# Substitutions in a minibinder against a Bacillales transcriptional repressor

The starting design was a 66-residue minibinder modelled against a transcriptional repressor from Bacillales, possibly a single domain of that protein. All structures and outcomes here reflect computed predictions, not laboratory measurements.

Target sequence: MSQSEVKKDMLGAMRTKGWRITDQRKELARLFSNKDYLTPMNVYEEMSKKFANISFNTVYRNLNRLLDIGVLEQFHFPDGVKFKMCHLSSHHHHAICLECKKTIPLEFCPMDITPSLPKTFKVDSHHFEIYGYCKDCRS

Starting design: SEMRLRAYPERRGDDVYLIVYEADTKETVKTLRLERDENGNYVLRVVEAAKGFPYVKSRFKSTPVQ

Folding the sequences together gives this model.
Amino acid sequence: MSQSEVKKDMLGAMRTKGWRITDQRKELARLFSNKDYLTPMNVYEEMSKKFANISFNTVYRNLNRLLDIGVLEQFHFPDGVKFKMCHLSSHHHHAICLECKKTIPLEFCPMDITPSLPKTFKVDSHHFEIYGYCKDCRS
Amino acid sequence: SEMRLRAYPERRGDDVYLIVYEADTKETVKTLRLERDENGNYVLRVVEAAKGFPYVKSRFKSTPVQ
Repeated sequence: MSQSEVKKDMLGAMRTKGWRITDQRKELARLFSNKDYLTPMNVYEEMSKKFANISFNTVYRNLNRLLDIGVLEQFHFPDGVKFKMCHLSSHHHHAICLECKKTIPLEFCPMDITPSLPKTFKVDSHHFEIYGYCKDCRS
Repeated sequence: SEMRLRAYPERRGDDVYLIVYEADTKETVKTLRLERDENGNYVLRVVEAAKGFPYVKSRFKSTPVQ
């Protein structure tokens, strides 16, 4: 999806929850439309460039509200917590047990956590599955 | 008791890796490298794996869009 289409989808999700679309919320949607991982400090720095007197607390509160309505996902990296736009439920990925065939949903999608693909390579579909042995079948 | 798997990206030199780990223990279960296949698509291939996770199937495909 293009950045413009992603931004439109994010704003639509906010409207569905009854949110008024303010200039701050438009800018948040723009920041996340390029699918980058952003820390709360990254977001605050960018928002401060356009909105005088915006506080870190306001930014953090908005990030959590966007997380609550499913527009953003939160990722726990070893170097800290980061946020990224949520790649919606059309992307289901699983770990599959080779013995009992049980499926375990993954808490991530490779597209959402970036491998850094060239900007000239527009992904229109992908497949990703992990195969192994669940706790019951591992010896 | 169910295994919970998470991942993060990591750049090593000119290569991009995906580090898959178990959320509860923080132990790495797979390290994948972003590679280009013979058809010009991208794949994530296993370069290191914990015992019990021998295989990943992946492909990122691009086709022209009007």

The binder's fifth strand paired with the target strand spanning Asp124 to Tyr131 through backbone hydrogen bonds. Nonpolar binder side chains covered target Phe108, Ile113, Leu117, Phe121, Phe128 and Ile130, while binder Arg4 and Arg6 formed salt bridges with target Glu107. Each mutant was built from and compared with the parent, meaning the best design up to that point.

## 1. E22Y/L44A/R59L

Given E22Y/L44A/R59L, the model expected greatly diminished binding, and the mutant was dropped. In the parent, binder Glu22 formed a salt bridge with target Lys135, Leu44 lay against target Pro110 and Phe128, and Arg59 made a backbone hydrogen bond with target His127. The mutant could not be placed reliably. Lost charge pairing or nonpolar bulk may have contributed, but the substitutions were not tested separately.

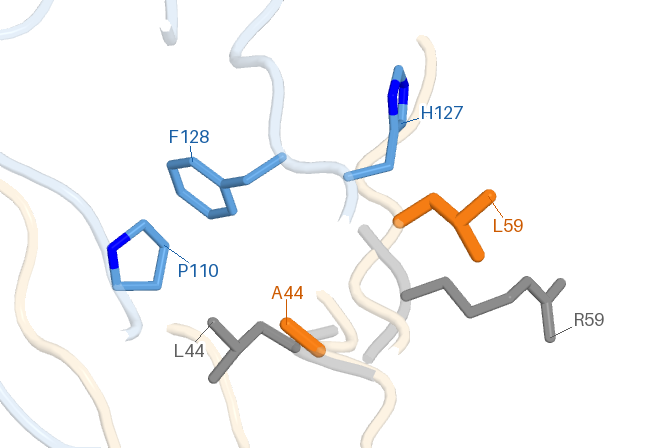
R59L and L44A laid onto the parent's pose near target Pro110, His127 and Phe128, with old side chains gray, new ones orange and target residues blue. Only one of the repeated predictions is pictured each time, with dashes for its possible hydrogen bonds; the description keeps to bonds found in a majority of the models.

## 2. R6F/Y21F/V56L

Predicted affinity for R6F/Y21F/V56L fell steeply, and the parent was kept. Binder Arg6 had paired with target Glu107, Tyr21 had grazed target His76, and Val56 had rested on target Phe128 and Ile130. No dependable binding mode emerged. Phenylalanine cannot form a salt bridge, and leucine may have fitted the valine site poorly, but neither cause was isolated.

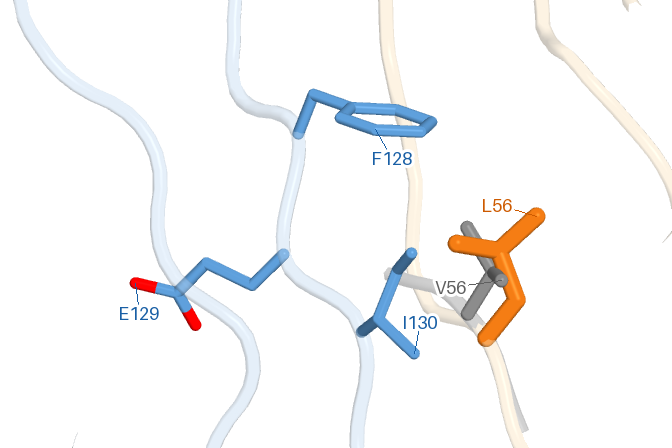
V56L beside target Phe128, Glu129 and Ile130.

## 3. P54A

In our computational screen, P54A was predicted to leave binding essentially unchanged, so it was not adopted here. Binder Pro54 had contacted target Leu98, whereas alanine, which has the backbone NH that proline lacks, made a backbone hydrogen bond with target Tyr131. Binder Tyr55 and Lys57 gained contacts with target His76, but the salt bridge to target Lys135 disappeared. These gains and losses may have cancelled.

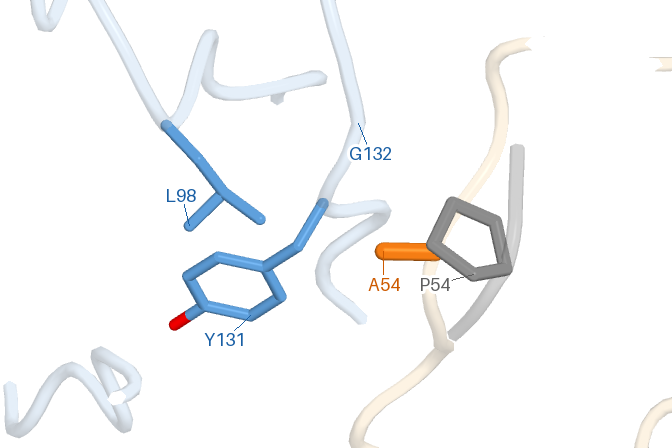
P54A near target Leu98, Tyr131 and Gly132, with the old binder laid onto the new pose.

## 4. A7G/L18F/P54A

The A7G/L18F/P54A combination seemed to help predicted binding, and it became the parent. Binder Leu18 had touched target Ile113, while the larger Phe18 reached target Phe108 and Pro110. Gly7 largely gave up alanine's contact with target Phe108, and Ala54 again bonded to the backbone of target Tyr131. Since P54A alone was neutral, the gain probably involved the other substitutions. Glycine may have made room for the new ring, though their contributions remained unresolved.

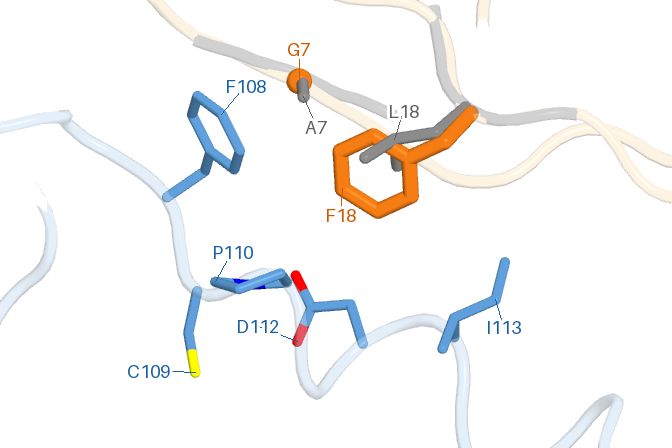
L18F and A7G near target Phe108, Cys109, Pro110, Asp112 and Ile113, with the old binder laid onto the new pose.

## 5. R59K

For R59K, predicted binding went down, and arginine was retained. Both residues at this fifth-strand position carried a positive charge and made the same backbone hydrogen bond with target His127. The contacts did not explain the decline.

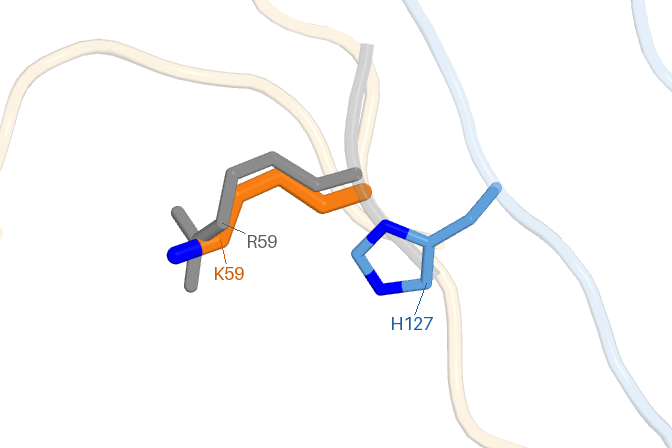
R59K beside target His127.

## 6. Y55I

Given Y55I, the model expected much weaker binding, and the parent stood. Binder Tyr55 had contacted target His76, Pro78 and Tyr131 and hydrogen-bonded to the backbone of target His76. Isoleucine kept only the packing and backbone pairing with target Tyr131. Although well suited to a strand, it apparently lacked the reach and hydroxyl needed to bridge these parts of the target.

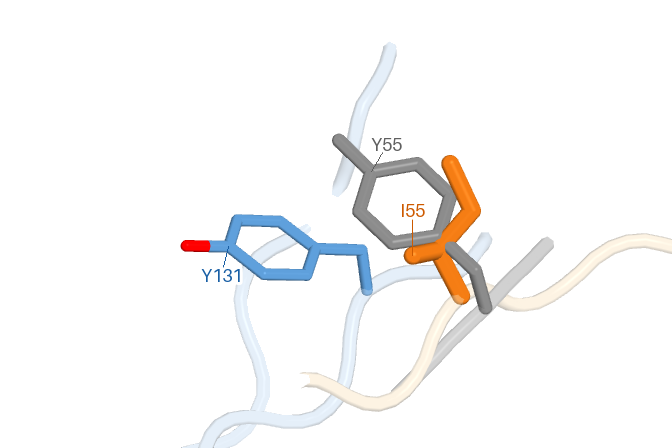
Y55I beside target Tyr131, with the old binder laid onto the new pose.

## 7. E2K/R4A/R6N

Predicted affinity for E2K/R4A/R6N dropped sharply, and the mutant was set aside. Near the binder's N-terminus, Ala4 still touched target Glu107 and Asn6 barely did, but neither could replace arginine's salt bridge. Lys2 lost glutamate's marginal contacts, and binder Phe18 left target Pro110. Removing the positive charges beside target Glu107 was a plausible, though unisolated, cause.

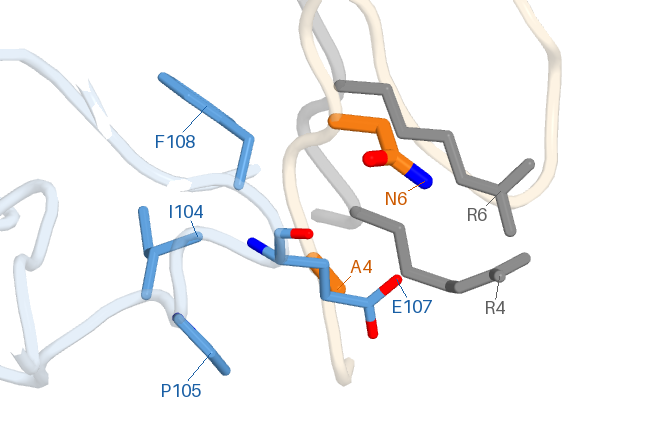
R4A and R6N near target Ile104, Pro105, Glu107 and Phe108.

## 8. K30L

In the screen, K30L was predicted to strengthen binding greatly, and it was carried forward with A7G/L18F/P54A. Both lysine and leucine at this third-strand position lay against target Ile130, and binder Met3 gained contact with target Ile104. Leucine probably suited the nonpolar surface better because it covered the isoleucine without bringing a charge alongside it.

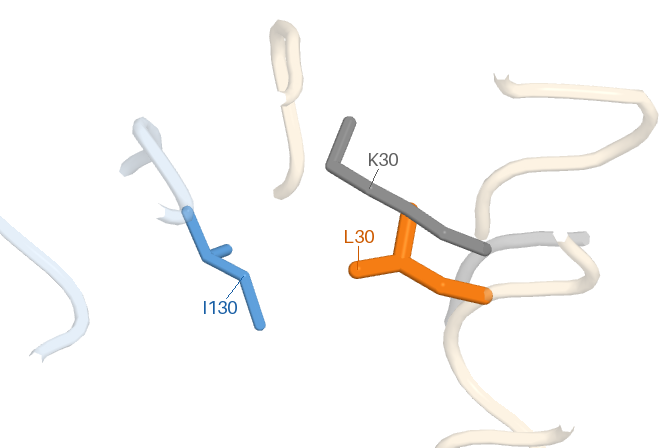
K30L beside target Ile130.

## 9. L34Y

The L34Y substitution seemed to hurt predicted binding badly and was rejected. Binder Leu34 had spanned target Ile113 and Leu117. Tyrosine kept the former contact and hydrogen-bonded to the backbone of target Pro110, but lost target Leu117. Farther away, binder Arg4 lost its salt bridge with target Glu107. The bulkier, more polar side chain may have shifted the binder at a cost the new bond could not repay.

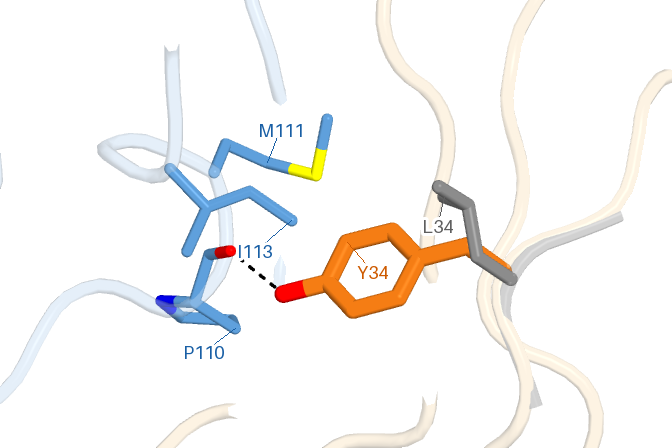
L34Y near target Pro110, Met111 and Ile113, with the old binder laid onto the new pose.

## 10. R4K

With R4K, predicted binding declined steeply, so the parent was unchanged. Binder Arg4 had both packed against target Glu107 and formed a salt bridge with it, whereas lysine made no persistent contact. Binder Leu5 also lost its backbone bond to that glutamate, and Met3 left target Ile104 and Cys134. Positive charge alone appeared insufficient, and arginine's longer reach and forked guanidinium group may have anchored the whole segment.

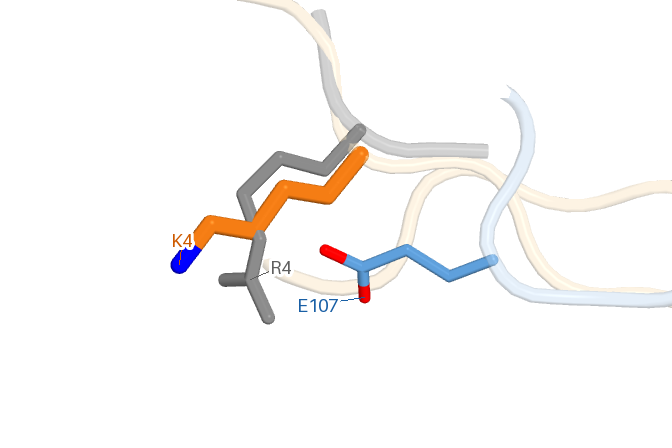
R4K beside target Glu107.

## 11. L5Q/L32K/Y55E

Given L5Q/L32K/Y55E, the model expected severely diminished binding, and the mutant was discarded. Binder Leu5 had covered target Leu106, Leu32 had covered target Phe128, and Tyr55 had reached target His76, Leu98 and Tyr131. The mutant's position on the target was too uncertain to assign contacts. Each substitution put a polar or charged group at a largely nonpolar contact, so any could have contributed.

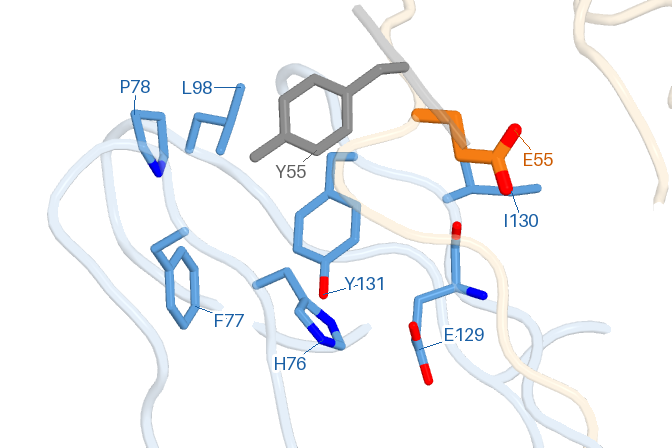
Y55E laid onto the parent's pose near target His76, Phe77, Pro78, Leu98, Glu129, Ile130 and Tyr131.

## 12. P9M/V16I/Y42K

Predicted affinity for P9M/V16I/Y42K went far down, and the parent was retained. Binder Tyr42 had covered target Leu117, Pro118 and Phe121, while lysine reached only the leucine. Met9 contacted target Pro115 instead of Asp112, and Ile16 lost valine's contact with target Ser116. New backbone bonds near the binder's C-terminus did not compensate. Losing the aromatic cover was one possible cause among these.

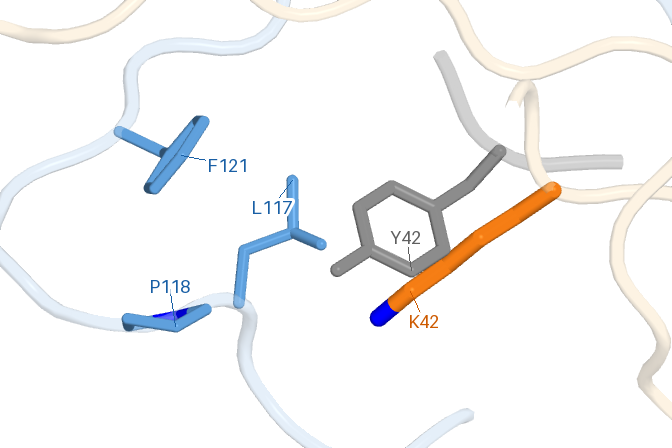
Y42K near target Leu117, Pro118 and Phe121.

## 13. L32W

Our screen predicted that L32W would weaken binding substantially, and leucine was kept. Binder Leu32 had touched target Phe128, and tryptophan added target Phe108 and Ile130. However, binder Val56 lost target Phe128 and Tyr55 lost target Leu98. The large ring may have crowded the fifth strand, outweighing its own broader contact.

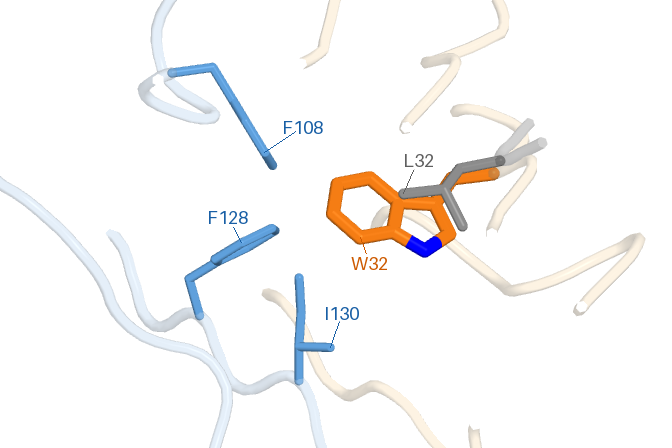
L32W among target Phe108, Phe128 and Ile130.

## 14. G7A/K57N/K61T

The G7A/K57N/K61T combination seemed to hurt predicted binding and was not kept. Binder Ala7 restored packing on target Phe108. Asn57 added hydrogen bonds to target His127 and Glu129 but lost lysine's contact with target Tyr131, while Thr61 added hydrogen bonds to target Ser125. Such bonds must displace water and may have gained little, but the decline could not be assigned to one substitution.

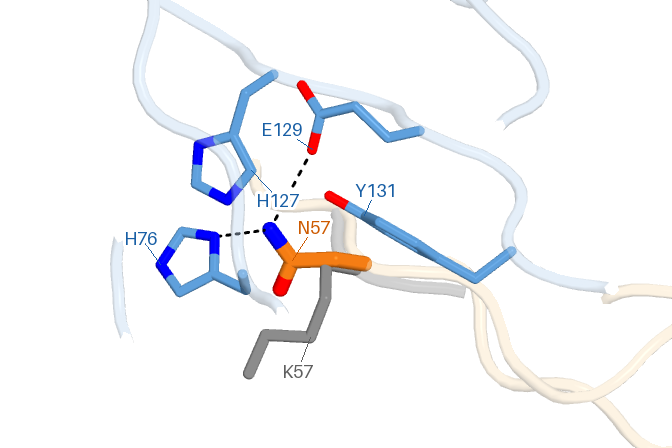
K57N near target His76, His127, Glu129 and Tyr131.

## 15. S62F

For S62F, predicted binding fell markedly, and serine was retained. In the binder's C-terminal loop, Ser62 had touched target Phe121 and hydrogen-bonded to the backbone of target Lys122. Phenylalanine lost that bond while contacting target Leu117, Phe121 and Val123. Binder Leu34 lost target Leu117 and Tyr42 lost target Phe121, suggesting that the ring competed for surface already covered.

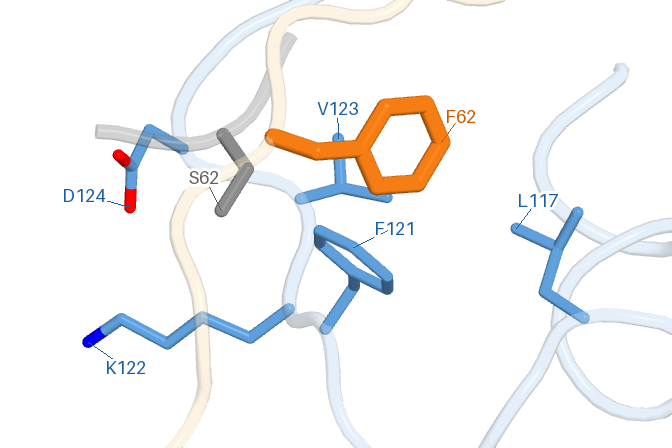
S62F near target Leu117, Phe121, Lys122, Val123 and Asp124.

## 16. K57R

Given K57R, the model expected essentially unaltered binding, so the parent stayed. Like lysine, binder Arg57 lay against target His76 and Tyr131 and paired with the backbone of target Glu129. Its added hydrogen bond to target His76 brought no clear benefit. This site appeared to accept either long, basic side chain.

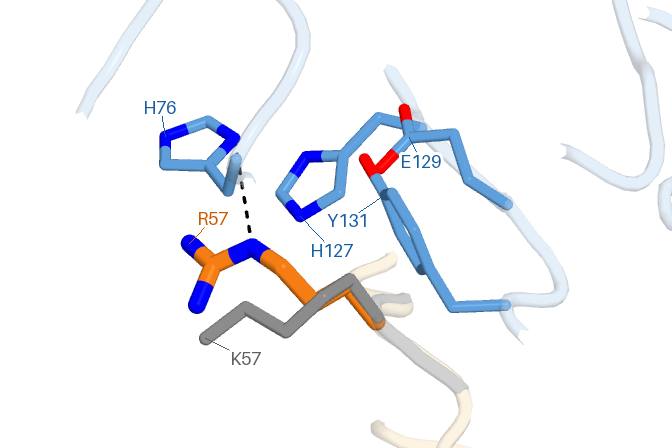
K57R near target His76, His127, Glu129 and Tyr131.

## 17. N41M/F53Y/F60I

Predicted affinity for N41M/F53Y/F60I decreased greatly, and the mutant was dropped. Binder Phe60 had nestled among target Pro110, Met111, Ile113, Val123 and His126, while isoleucine reached only Met111 and Val123. Met41 lost asparagine's faint contact with target Phe121, and Tyr53 stayed on target Ile130 as phenylalanine had. An underfilled pocket at position 60 was a likely contributor, although it was not tested alone.

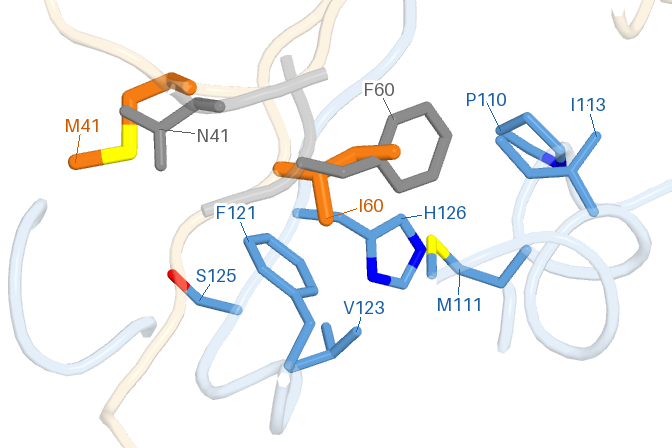
F60I and N41M near target Pro110, Met111, Ile113, Phe121, Val123, Ser125 and His126.

## 18. R12E/V56I/S62L

In the screen, R12E/V56I/S62L was predicted to weaken binding sharply and was not adopted. Binder position 12 made no lasting contact with either charge. Ile56 kept target Ile130 but lost valine's contact with target Phe128. Leu62 touched target Phe121 and Val123 but lost serine's bond to target Lys122, and binder Tyr42 again left target Phe121. The resemblance to S62F suggested crowding at position 62, without excluding the other substitutions.

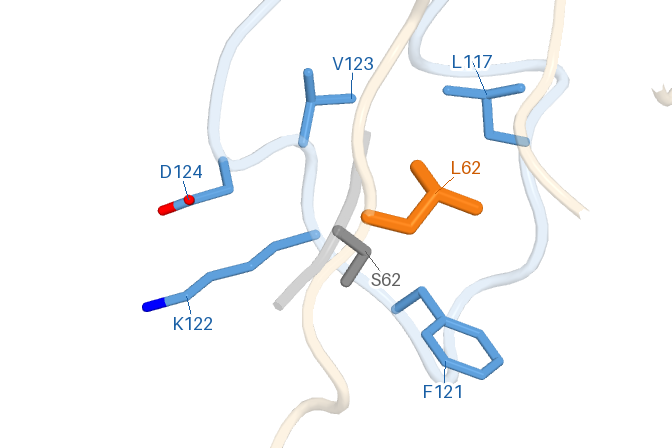
S62L near target Leu117, Phe121, Lys122, Val123 and Asp124.

## The best design and what the predictions favor

The best design carried A7G/L18F/K30L/P54A. It had a confidently modelled interface and was predicted to bind far better than the starting design.

Final sequence: SEMRLRGYPERRGDDVYFIVYEADTKETVLTLRLERDENGNYVLRVVEAAKGFAYVKSRFKSTPVQ

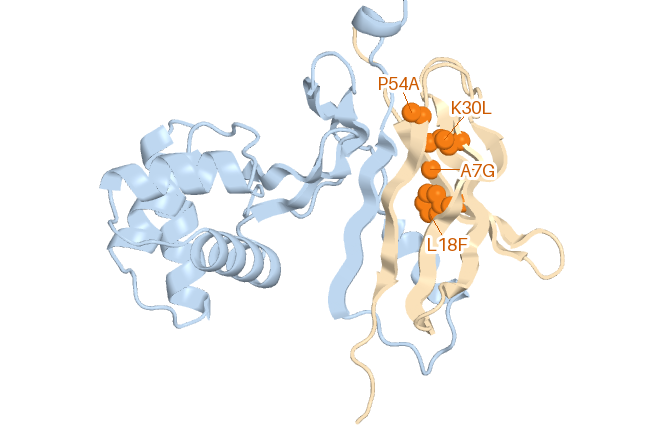
The final complex, with the target pale blue, the binder pale orange and side chains that differ from the start as orange spheres.

The predictions favored a binder whose fifth strand paired with the target's backbone, flanked by closely fitted nonpolar side chains. The clearest preference was for leucine over lysine at binder position 30, against target Ile130. Phe18, accompanied by Gly7, covered target Phe108 and Pro110. Single substitutions supported keeping Leu32 on target Phe128, Leu34 on target Ile113 and Leu117, and Tyr55 between target His76 and Tyr131. Binder Tyr42, Val56 and Phe60 also appeared worth keeping, although that evidence came only from combined substitutions.

Among polar binder positions, the predictions favored arginine at 4, facing target Glu107, arginine at 59, and a small hydrogen-bonding serine at 62. Position 54 tolerated proline or alanine, and position 57 lysine or arginine. They argued against large aromatic rings at 32, 34 and 62, charges on nonpolar contacts, and treating lysine as an automatic replacement for arginine. Added contacts generally brought no predicted benefit when they displaced existing packing.